# Fitting a minibinder to a STAS/SEC14 domain-containing protein

The surface the binder covers is a stretch of helix and its neighbouring loops on a STAS/SEC14 domain-containing protein from Sphingomonadaceae. Leucines, an alanine and an isoleucine offer nonpolar footing, with serine, glutamines and arginines around them. Our binder is a 66-residue miniprotein that meets this surface with two helices.

Target sequence: MPDCHYALTFRPDLRLMDVAWHRHFTVNDVAAYARACWTEFDRHGFYPGYLLRMDMSRSAIQPQNALAMFRTHFAGFPQARRIAIVTASALARLQVQREMTQSYLQIFDRADTAFAWLTQDVAAVA

Starting binder: SFSPKTRAKIILVRKALAELYAKLAKIEKELKETEEGREEKEEEKKWVKDEMKLVKKMLANLIYNN

Structure prediction before any mutation:
Amino acid sequence: MPDCHYALTFRPDLRLMDVAWHRHFTVNDVAAYARACWTEFDRHGFYPGYLLRMDMSRSAIQPQNALAMFRTHFAGFPQARRIAIVTASALARLQVQREMTQSYLQIFDRADTAFAWLTQDVAAVA
Amino acid sequence: SFSPKTRAKIILVRKALAELYAKLAKIEKELKETEEGREEKEEEKKWVKDEMKLVKKMLANLIYNN
Repeated sequence: MPDCHYALTFRPDLRLMDVAWHRHFTVNDVAAYARACWTEFDRHGFYPGYLLRMDMSRSAIQPQNALAMFRTHFAGFPQARRIAIVTASALARLQVQREMTQSYLQIFDRADTAFAWLTQDVAAVA
Repeated sequence: SFSPKTRAKIILVRKALAELYAKLAKIEKELKETEEGREEKEEEKKWVKDEMKLVKKMLANLIYNN
């Protein structure tokens, strides 16, 4: 359990899917991670227009075969309203820019600034 | 003759290459110091080198296509 490749938390009160990657993924790791994401997304009653934070600060680099498997396994995954990536690594930023082209995605050095950007509309609505 | 956007991308790619060289050097040092986890470290070295090839091609493309 302490050796899990990721942490996955859903905050329905914020419509937030909160993900942290702890290390690189093998192909099998990606399949298991994707299954958990699809299952837990549905279990928590999430739907398109949710908020996504992906903290990659501890996992700087992913093997190219893992990146290809992310593309395959997340094809058709429900679309987020905003995606915040957390990394200070130029390499991680480059991999994200190569693999994710959404106009609603931004990259932040810190998790707290990412969270503030993601939840700004929630505060305004309240 | 590079646009500001292209220049920023070149800087990012060069920084990413520097990170990859540092990671490779760390792996090579660990391989010399211990036999522990050798197979895992050799696999990591392989895909770090694969990523270096890709990033080097990206840099060349940025320079020649702009």

All structures and binding effects here are computed estimates, untested by experiment. Each step applies mutations to the binder and compares the result with the working design, the best so far.

## Step 1

Q: With p.Lys9Arg and p.Leu12Phe, is complex formation predicted to be favoured or disfavoured?

A: Disfavoured. On the binder's first helix, Arg9 hydrogen-bonds to target Gln97, which lysine only grazed. Phe12 rests on target Ala90, Arg93 and Leu94, as leucine did. Binder Val13, however, loses target Leu94, perhaps because the bulkier ring disturbs the fit next door.

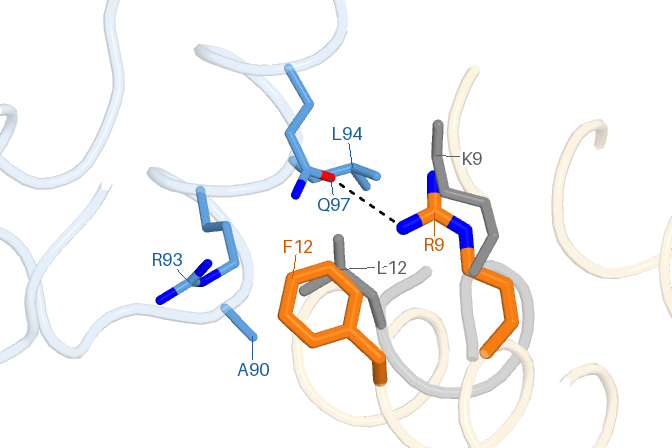
The p.Leu12Phe and p.Lys9Arg mutations beside target Ala90, Arg93, Leu94 and Gln97, with old side chains gray, new ones orange and target residues blue. Throughout, dashed lines are the polar contacts of just the one model drawn; the text counts only contacts that most of the models share.

## Step 2

Q: In the p.Val13Trp and p.Glu51Gln variant, is predicted binding diminished?

A: Yes, greatly, and no reliable placement emerges. Binder Val13 sat against target Leu94, where tryptophan may be too large. On the second helix, binder Glu51 touched target Ile61, hydrogen-bonded to Gln64 and Gln95, and formed a salt bridge with Arg98. Glutamine lacks the charge for that bridge. Either mutation could be responsible.

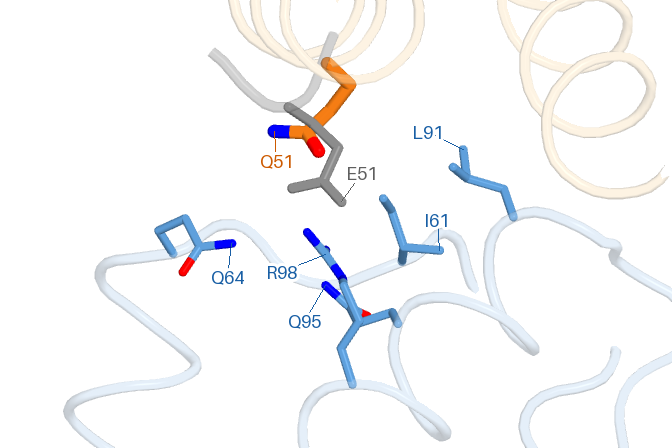
The p.Glu51Gln site with target Ile61, Gln64, Leu91, Gln95 and Arg98.

## Step 3

Q: Is the p.Thr34Asp and p.Trp47Ile variant predicted to improve on the working design?

A: Yes, an improvement, and we carry both mutations forward. Binder position 34 lies in a loop, with no lasting target contact before or after. On the second helix, Ile47 covers target His24, Ile61 and Pro63, as tryptophan did, so a compact hydrophobic group seems sufficient. Binder Lys23 gains target Leu91, while binder Glu51 loses its hydrogen bond to target Gln95. These contacts do not clearly explain the gain.

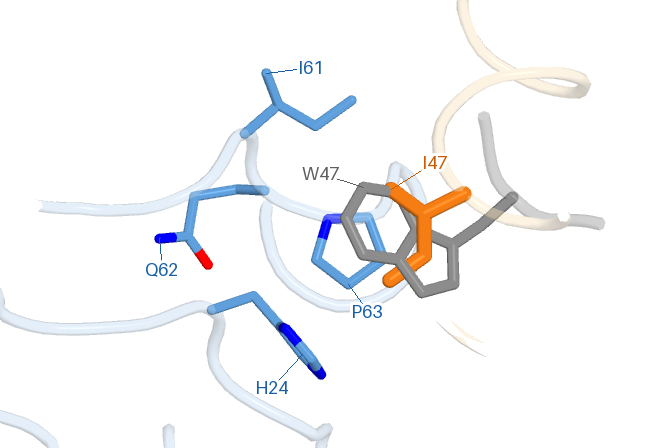
The p.Trp47Ile mutation beside target His24, Ile61, Gln62 and Pro63.

## Step 4

Q: What is the expected binding outcome of p.Ala16Gly and p.Leu20Tyr?

A: Probably diminished binding. On the first helix, binder Ala16 nestled among target Ala90, Leu91 and Leu94, which glycine hardly reaches. Tyr20 only brushes target Leu91, where leucine sat snugly. Binder Glu51 also trades its hydrogen bond from target Gln64 to Gln95. Thinner nonpolar packing is a plausible cause, and glycine tends to loosen helices.

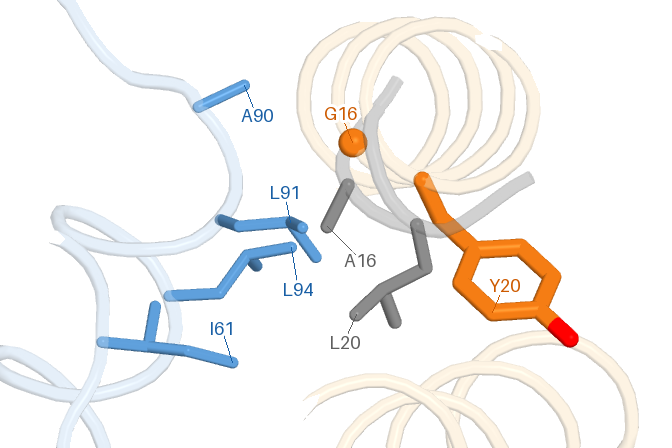
The p.Ala16Gly and p.Leu20Tyr mutations near target Ile61, Ala90, Leu91 and Leu94.

## Step 5

Q: What is your verdict on p.Lys9Asp and p.Glu51Gln: a help, a hindrance or neither for predicted binding?

A: A major hindrance. Asp9 gives up lysine's faint contact with target Leu94 and Gln97. Gln51 still hydrogen-bonds to target Gln64, but the salt bridge to Arg98 is gone, and packing along the binder's first helix weakens. Both variants with Gln51 fare badly, which suggests the charge matters, though neither tests it alone.

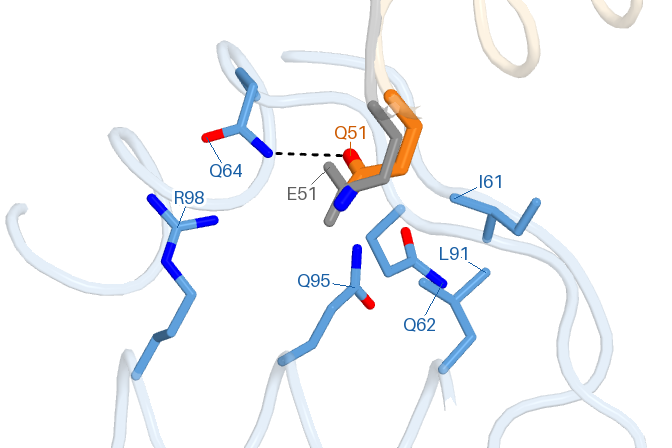
The p.Glu51Gln mutation among target Ile61, Gln64, Leu91, Gln95 and Arg98.

## Step 6

Q: With p.Lys23Met and p.Asp50Glu, is complex formation predicted to be favoured or disfavoured?

A: Favoured, and both join the working design. On the first helix, Met23 keeps lysine's contact with target Ile61 but lets go of Leu91. An uncharged, flexible chain may suit that greasy neighbour better. On the second helix, Glu50 keeps aspartate's backbone hydrogen bond with target Gln64, and binder Glu51 regains its bond to target Gln95. We cannot divide the credit between the mutations.

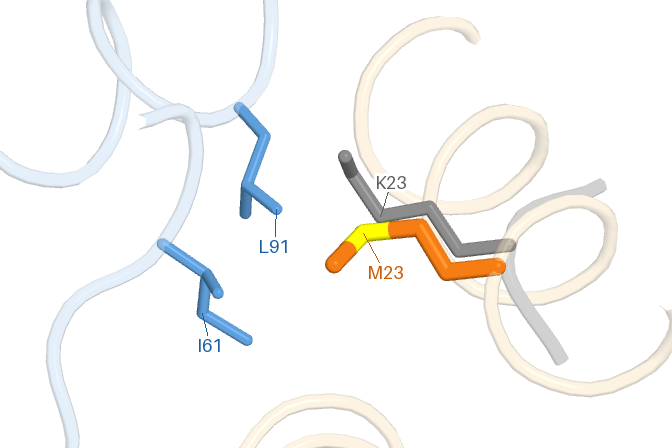
The p.Lys23Met mutation beside target Ile61 and Leu91.

## Step 7

Q: In the p.Glu19Leu and p.Leu20Trp variant, is predicted binding diminished?

A: Yes, sharply. Binder Glu19, on the first helix, hydrogen-bonded to target Ser89 and the backbone of Ala90 and Leu91. Such backbone groups at the start of a helix welcome a carboxylate, and leucine cannot replace it. Trp20 spreads from target Leu91 onto Ile61, Leu94 and Gln95, but the binder shifts and its Leu12 loses its packing. A larger local contact need not make a better interface.

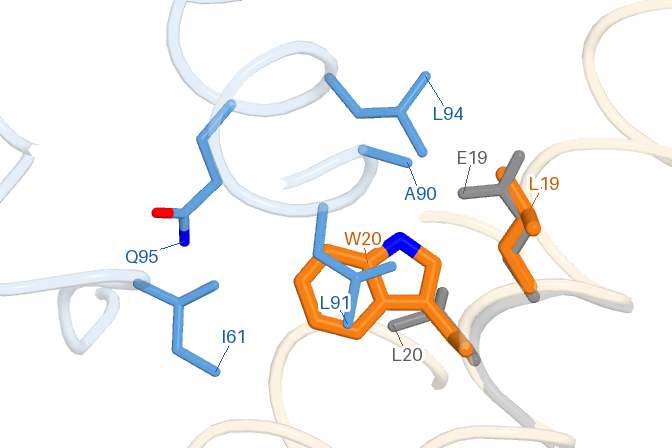
The p.Glu19Leu and p.Leu20Trp mutations near target Ile61, Ala90, Leu91, Leu94 and Gln95, with the old binder laid onto the new pose.

## Step 8

Q: Is the p.Val13Leu and p.Met23Arg variant predicted to improve on the working design?

A: No, a step backward. Leu13 still meets target Leu94, but binder Val55 and Met58 lose it, possibly displaced by the longer side chain. Binder Arg23 abandons methionine's contact with target Ile61. A new salt bridge, between binder Glu40 and the target's own Arg23, apparently does not compensate.

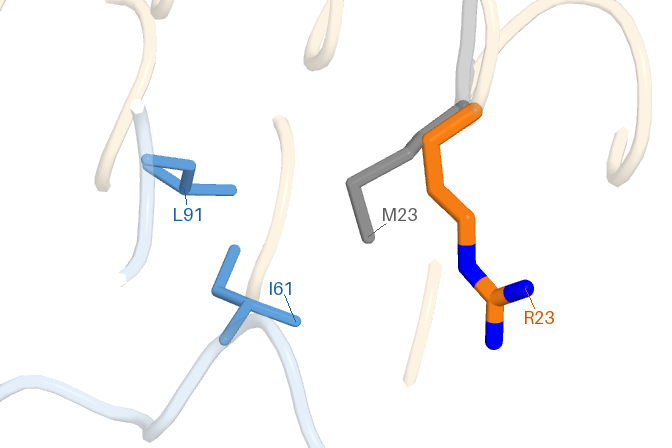
The p.Met23Arg mutation near target Ile61 and Leu91.

## Step 9

Q: What is the expected binding outcome of p.Glu19Phe and p.Glu50Thr?

A: Probably much diminished binding. Phe19 lies against target Ala60 and Leu91 but cannot make glutamate's hydrogen bonds. Thr50 loses the backbone bond with target Gln64, and binder Leu54 leaves target Arg98. Both helices give up polar attachments, which likely outweighs the ring's packing.

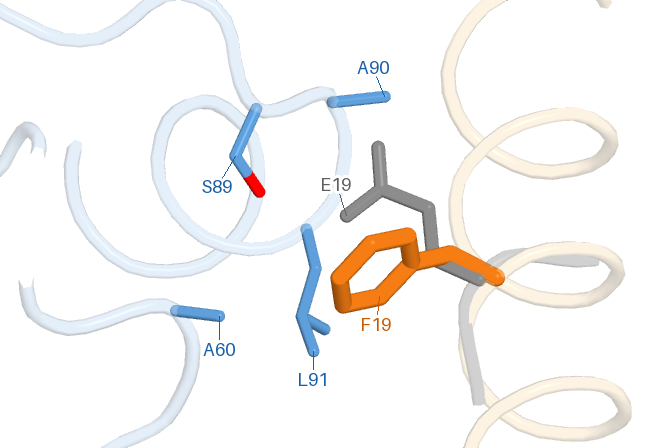
The p.Glu19Phe mutation with target Ala60, Ser89, Ala90 and Leu91.

## Step 10

Q: How would you judge p.Glu19Asp and p.Glu51Asp: a help, a hindrance or neither for predicted binding?

A: A severe hindrance, with no dependable binding position. Both charges survive, but each side chain is one carbon shorter. Binder Glu19 reached target Ser89 and the adjoining backbone, while binder Glu51 reached target Gln95 and Arg98. Reach may therefore matter at one or both positions.

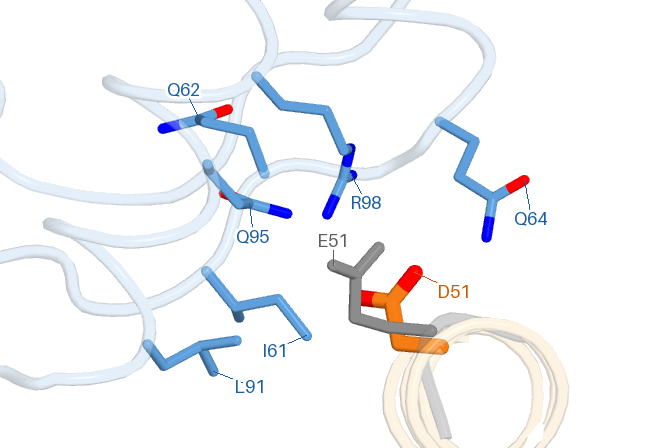
The p.Glu51Asp mutation near target Ile61, Gln64, Leu91, Gln95 and Arg98, with the variant laid onto the earlier design's pose.

## Step 11

Q: With p.Glu19Gly and p.Leu54Arg, is complex formation predicted to be favoured or disfavoured?

A: Strongly disfavoured. Gly19 loses all of glutamate's hold on target Ser89, Ala90 and Leu91. On the second helix, binder Leu54 leaned on target Arg98, and arginine now puts a like charge beside it. Arg54 does hydrogen-bond to target Gln64, but binder Glu50 loses its bond there. Lost anchoring and repulsion could both contribute.

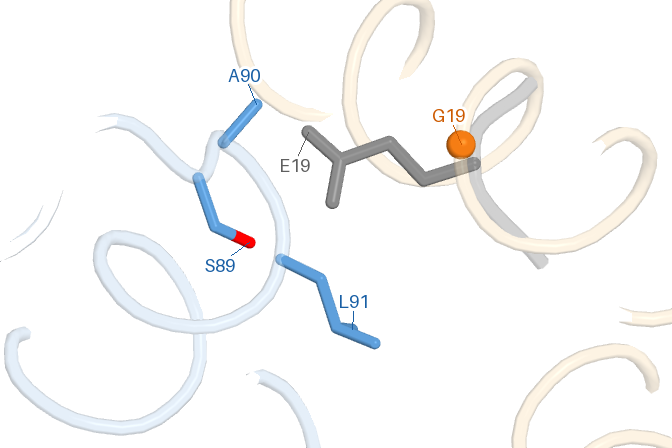
The p.Glu19Gly mutation beside target Ser89, Ala90 and Leu91.

## Step 12

Q: In the p.Ala16Met and p.Met23Leu variant, is predicted binding diminished?

A: Yes, heavily, and the binder's placement is uncertain. Binder Ala16 fitted closely against target Ala90, Leu91 and Leu94, probably leaving little room for methionine. Leu23 stays hydrophobic, but we cannot tell whether it would keep methionine's contact with target Ile61.

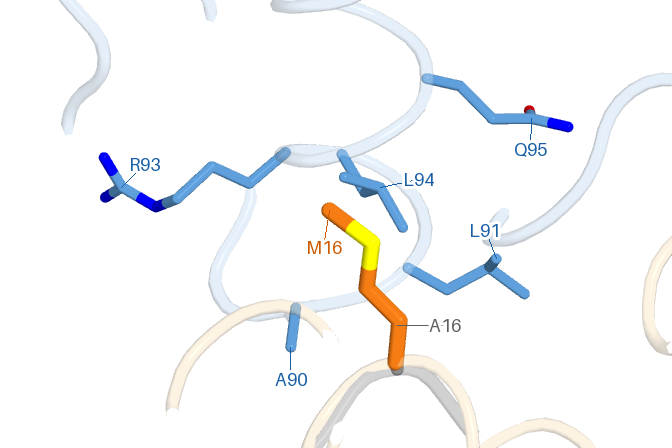
The p.Ala16Met mutation near target Ala90, Leu91, Arg93, Leu94 and Gln95, with the variant laid onto the earlier design's pose.

## Step 13

Q: Is the p.Leu12Val and p.Glu51Pro variant predicted to improve on the working design?

A: No, a long step backward, without a trustworthy model of the complex. Valine may fall short of target Ala90, Arg93 and Leu94, which binder Leu12 covered. Proline removes the carboxylate that engaged target Gln95 and Arg98, and may also kink the binder's second helix.

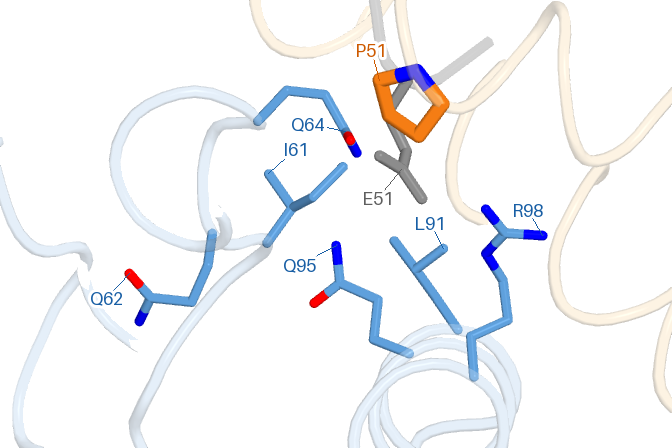
The p.Glu51Pro site with target Ile61, Gln64, Leu91, Gln95 and Arg98.

## Step 14

Q: What is the expected binding outcome of p.Leu54Tyr and p.Val55Ile?

A: Probably diminished binding. Both larger side chains keep their partners, Tyr54 on target Arg98 and Ile55 on target Leu94. Across on the first helix, binder Glu19 loses its packing on target Leu91. The added bulk finds no new partner, but the contacts say little about why the prediction falls.

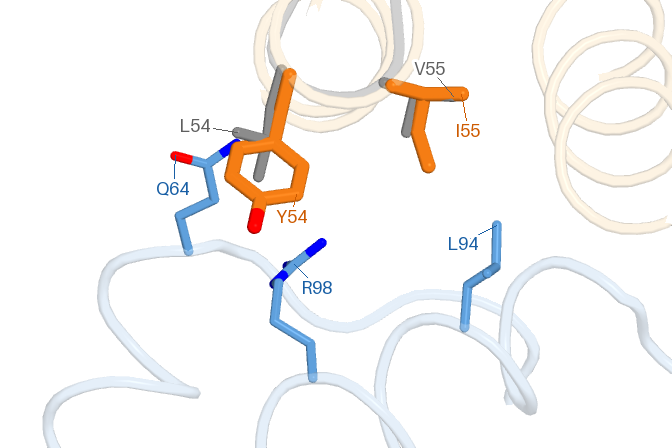
The p.Leu54Tyr and p.Val55Ile mutations beside target Gln64, Leu94 and Arg98.

## Step 15

Q: What do you make of p.Lys15Phe and p.Ile47Trp: a help, a hindrance or neither for predicted binding?

A: A large hindrance. On the first helix, Phe15 merely skims target Ala90, like lysine before it. The restored Trp47 covers the same target His24, Ile61 and Pro63 as isoleucine. Elsewhere, binder Leu12 loses target Leu94, and binder Glu51 loses target Leu91. This agrees with step 3 in suggesting isoleucine at 47, although Phe15 could be the cause.

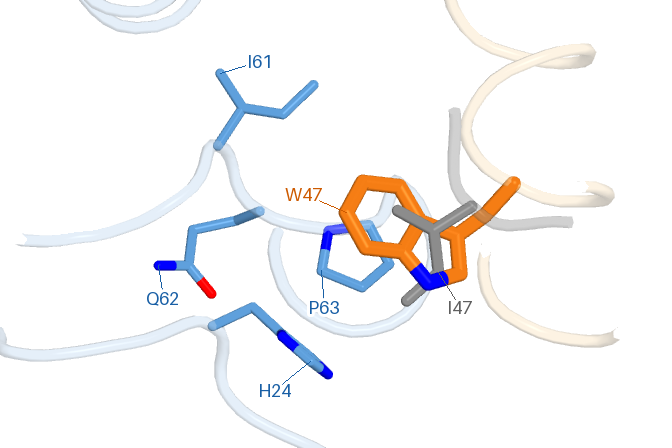
The p.Ile47Trp mutation beside target His24, Ile61, Gln62 and Pro63.

## Step 16

Q: With p.Leu12Gln and p.Ala16Val, is complex formation predicted to be favoured or disfavoured?

A: Strongly disfavoured. Gln12 exchanges leucine's packing on target Ala90, Arg93 and Leu94 for a hydrogen bond to Gln97. Val16 keeps alanine's partners, but binder Val13 and Val55 both lose target Leu94. As in step 1, a bond to Gln97 seems poor compensation for a looser grip on Leu94.

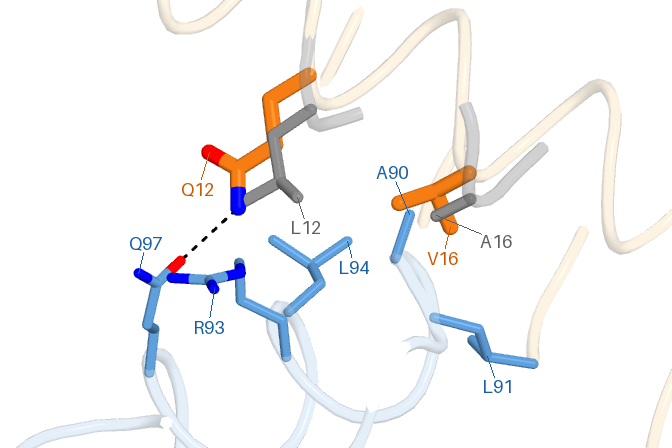
The p.Ala16Val and p.Leu12Gln mutations with target Ala90, Leu91, Arg93, Leu94 and Gln97.

## Step 17

Q: In the p.Glu19Asp and p.Val48His variant, is predicted binding diminished?

A: Yes, greatly. Asp19 touches target Leu91 but makes none of glutamate's hydrogen bonds, consistent with insufficient reach. On the second helix, His48 presses on target Ile61, which valine barely met. The binder moves, and its Ala16, Met23 and Glu51 lose contact with target Leu94, Ile61 and Leu91, respectively.

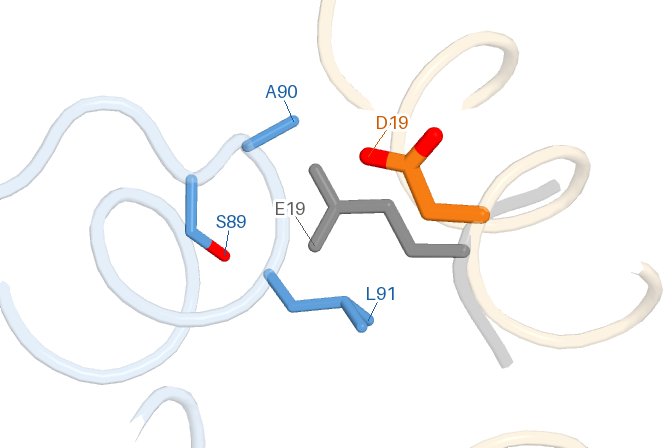
The p.Glu19Asp mutation beside target Ser89, Ala90 and Leu91.

## Step 18

Q: Is the p.Leu12Phe and p.Glu19Arg variant predicted to improve on the working design?

A: No, it falls far behind, with no convincing docked arrangement. Phe12 could still occupy leucine's place on target Ala90, Arg93 and Leu94 in step 1, which points suspicion at Arg19. Arginine offers a positive charge and hydrogen-bond donors where glutamate accepted bonds from the target's backbone.

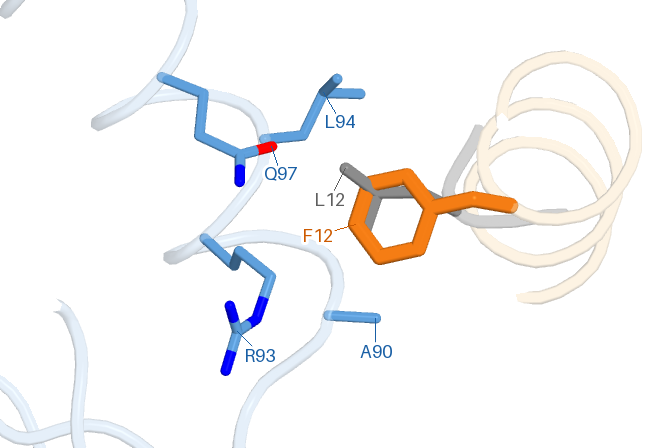
The p.Leu12Phe site with target Ala90, Arg93, Leu94 and Gln97.

## The resulting design

The best design comes from step 6 and carries p.Lys23Met, p.Thr34Asp, p.Trp47Ile and p.Asp50Glu. It is predicted to bind far better than the starting design, with a confidently modelled interface.

Final binder: SFSPKTRAKIILVRKALAELYAMLAKIEKELKEDEEGREEKEEEKKIVKEEMKLVKKMLANLIYNN

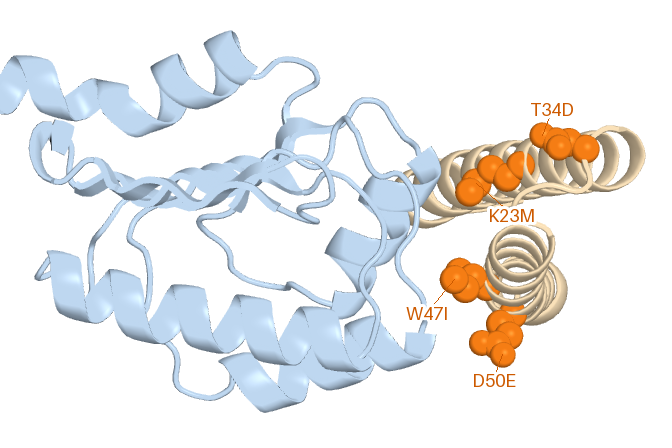
The whole final complex, with the target pale blue, the binder pale orange and side chains that differ from the start as orange spheres.

## What this target wants

Because mutations always come in pairs, preferences at single positions are inferences. The predictions favour glutamate at binder position 19, reaching target Ser89 and the backbone of Ala90 and Leu91, and at position 51, reaching target Gln95 and Arg98. Every variant that replaces either fares much worse.

Around these anchors, they favour modest hydrophobic side chains. Binder Leu12, Val13, Val55 and Met58 surround target Leu94, with Ala16 in the tight space beside it and Leu20 on target Leu91. Binder Met23 and Ile47 cover target Ile61, with Ile47 extending to His24 and Pro63. Binder Leu54 rests on target Arg98, and Glu50 keeps a backbone hydrogen bond with target Gln64.

The predictions argue against shortening or neutralising the anchoring glutamates, changing the size of Ala16, placing a positive charge beside target Arg98, and trading the packing around target Leu94 for aromatic bulk or a peripheral hydrogen bond.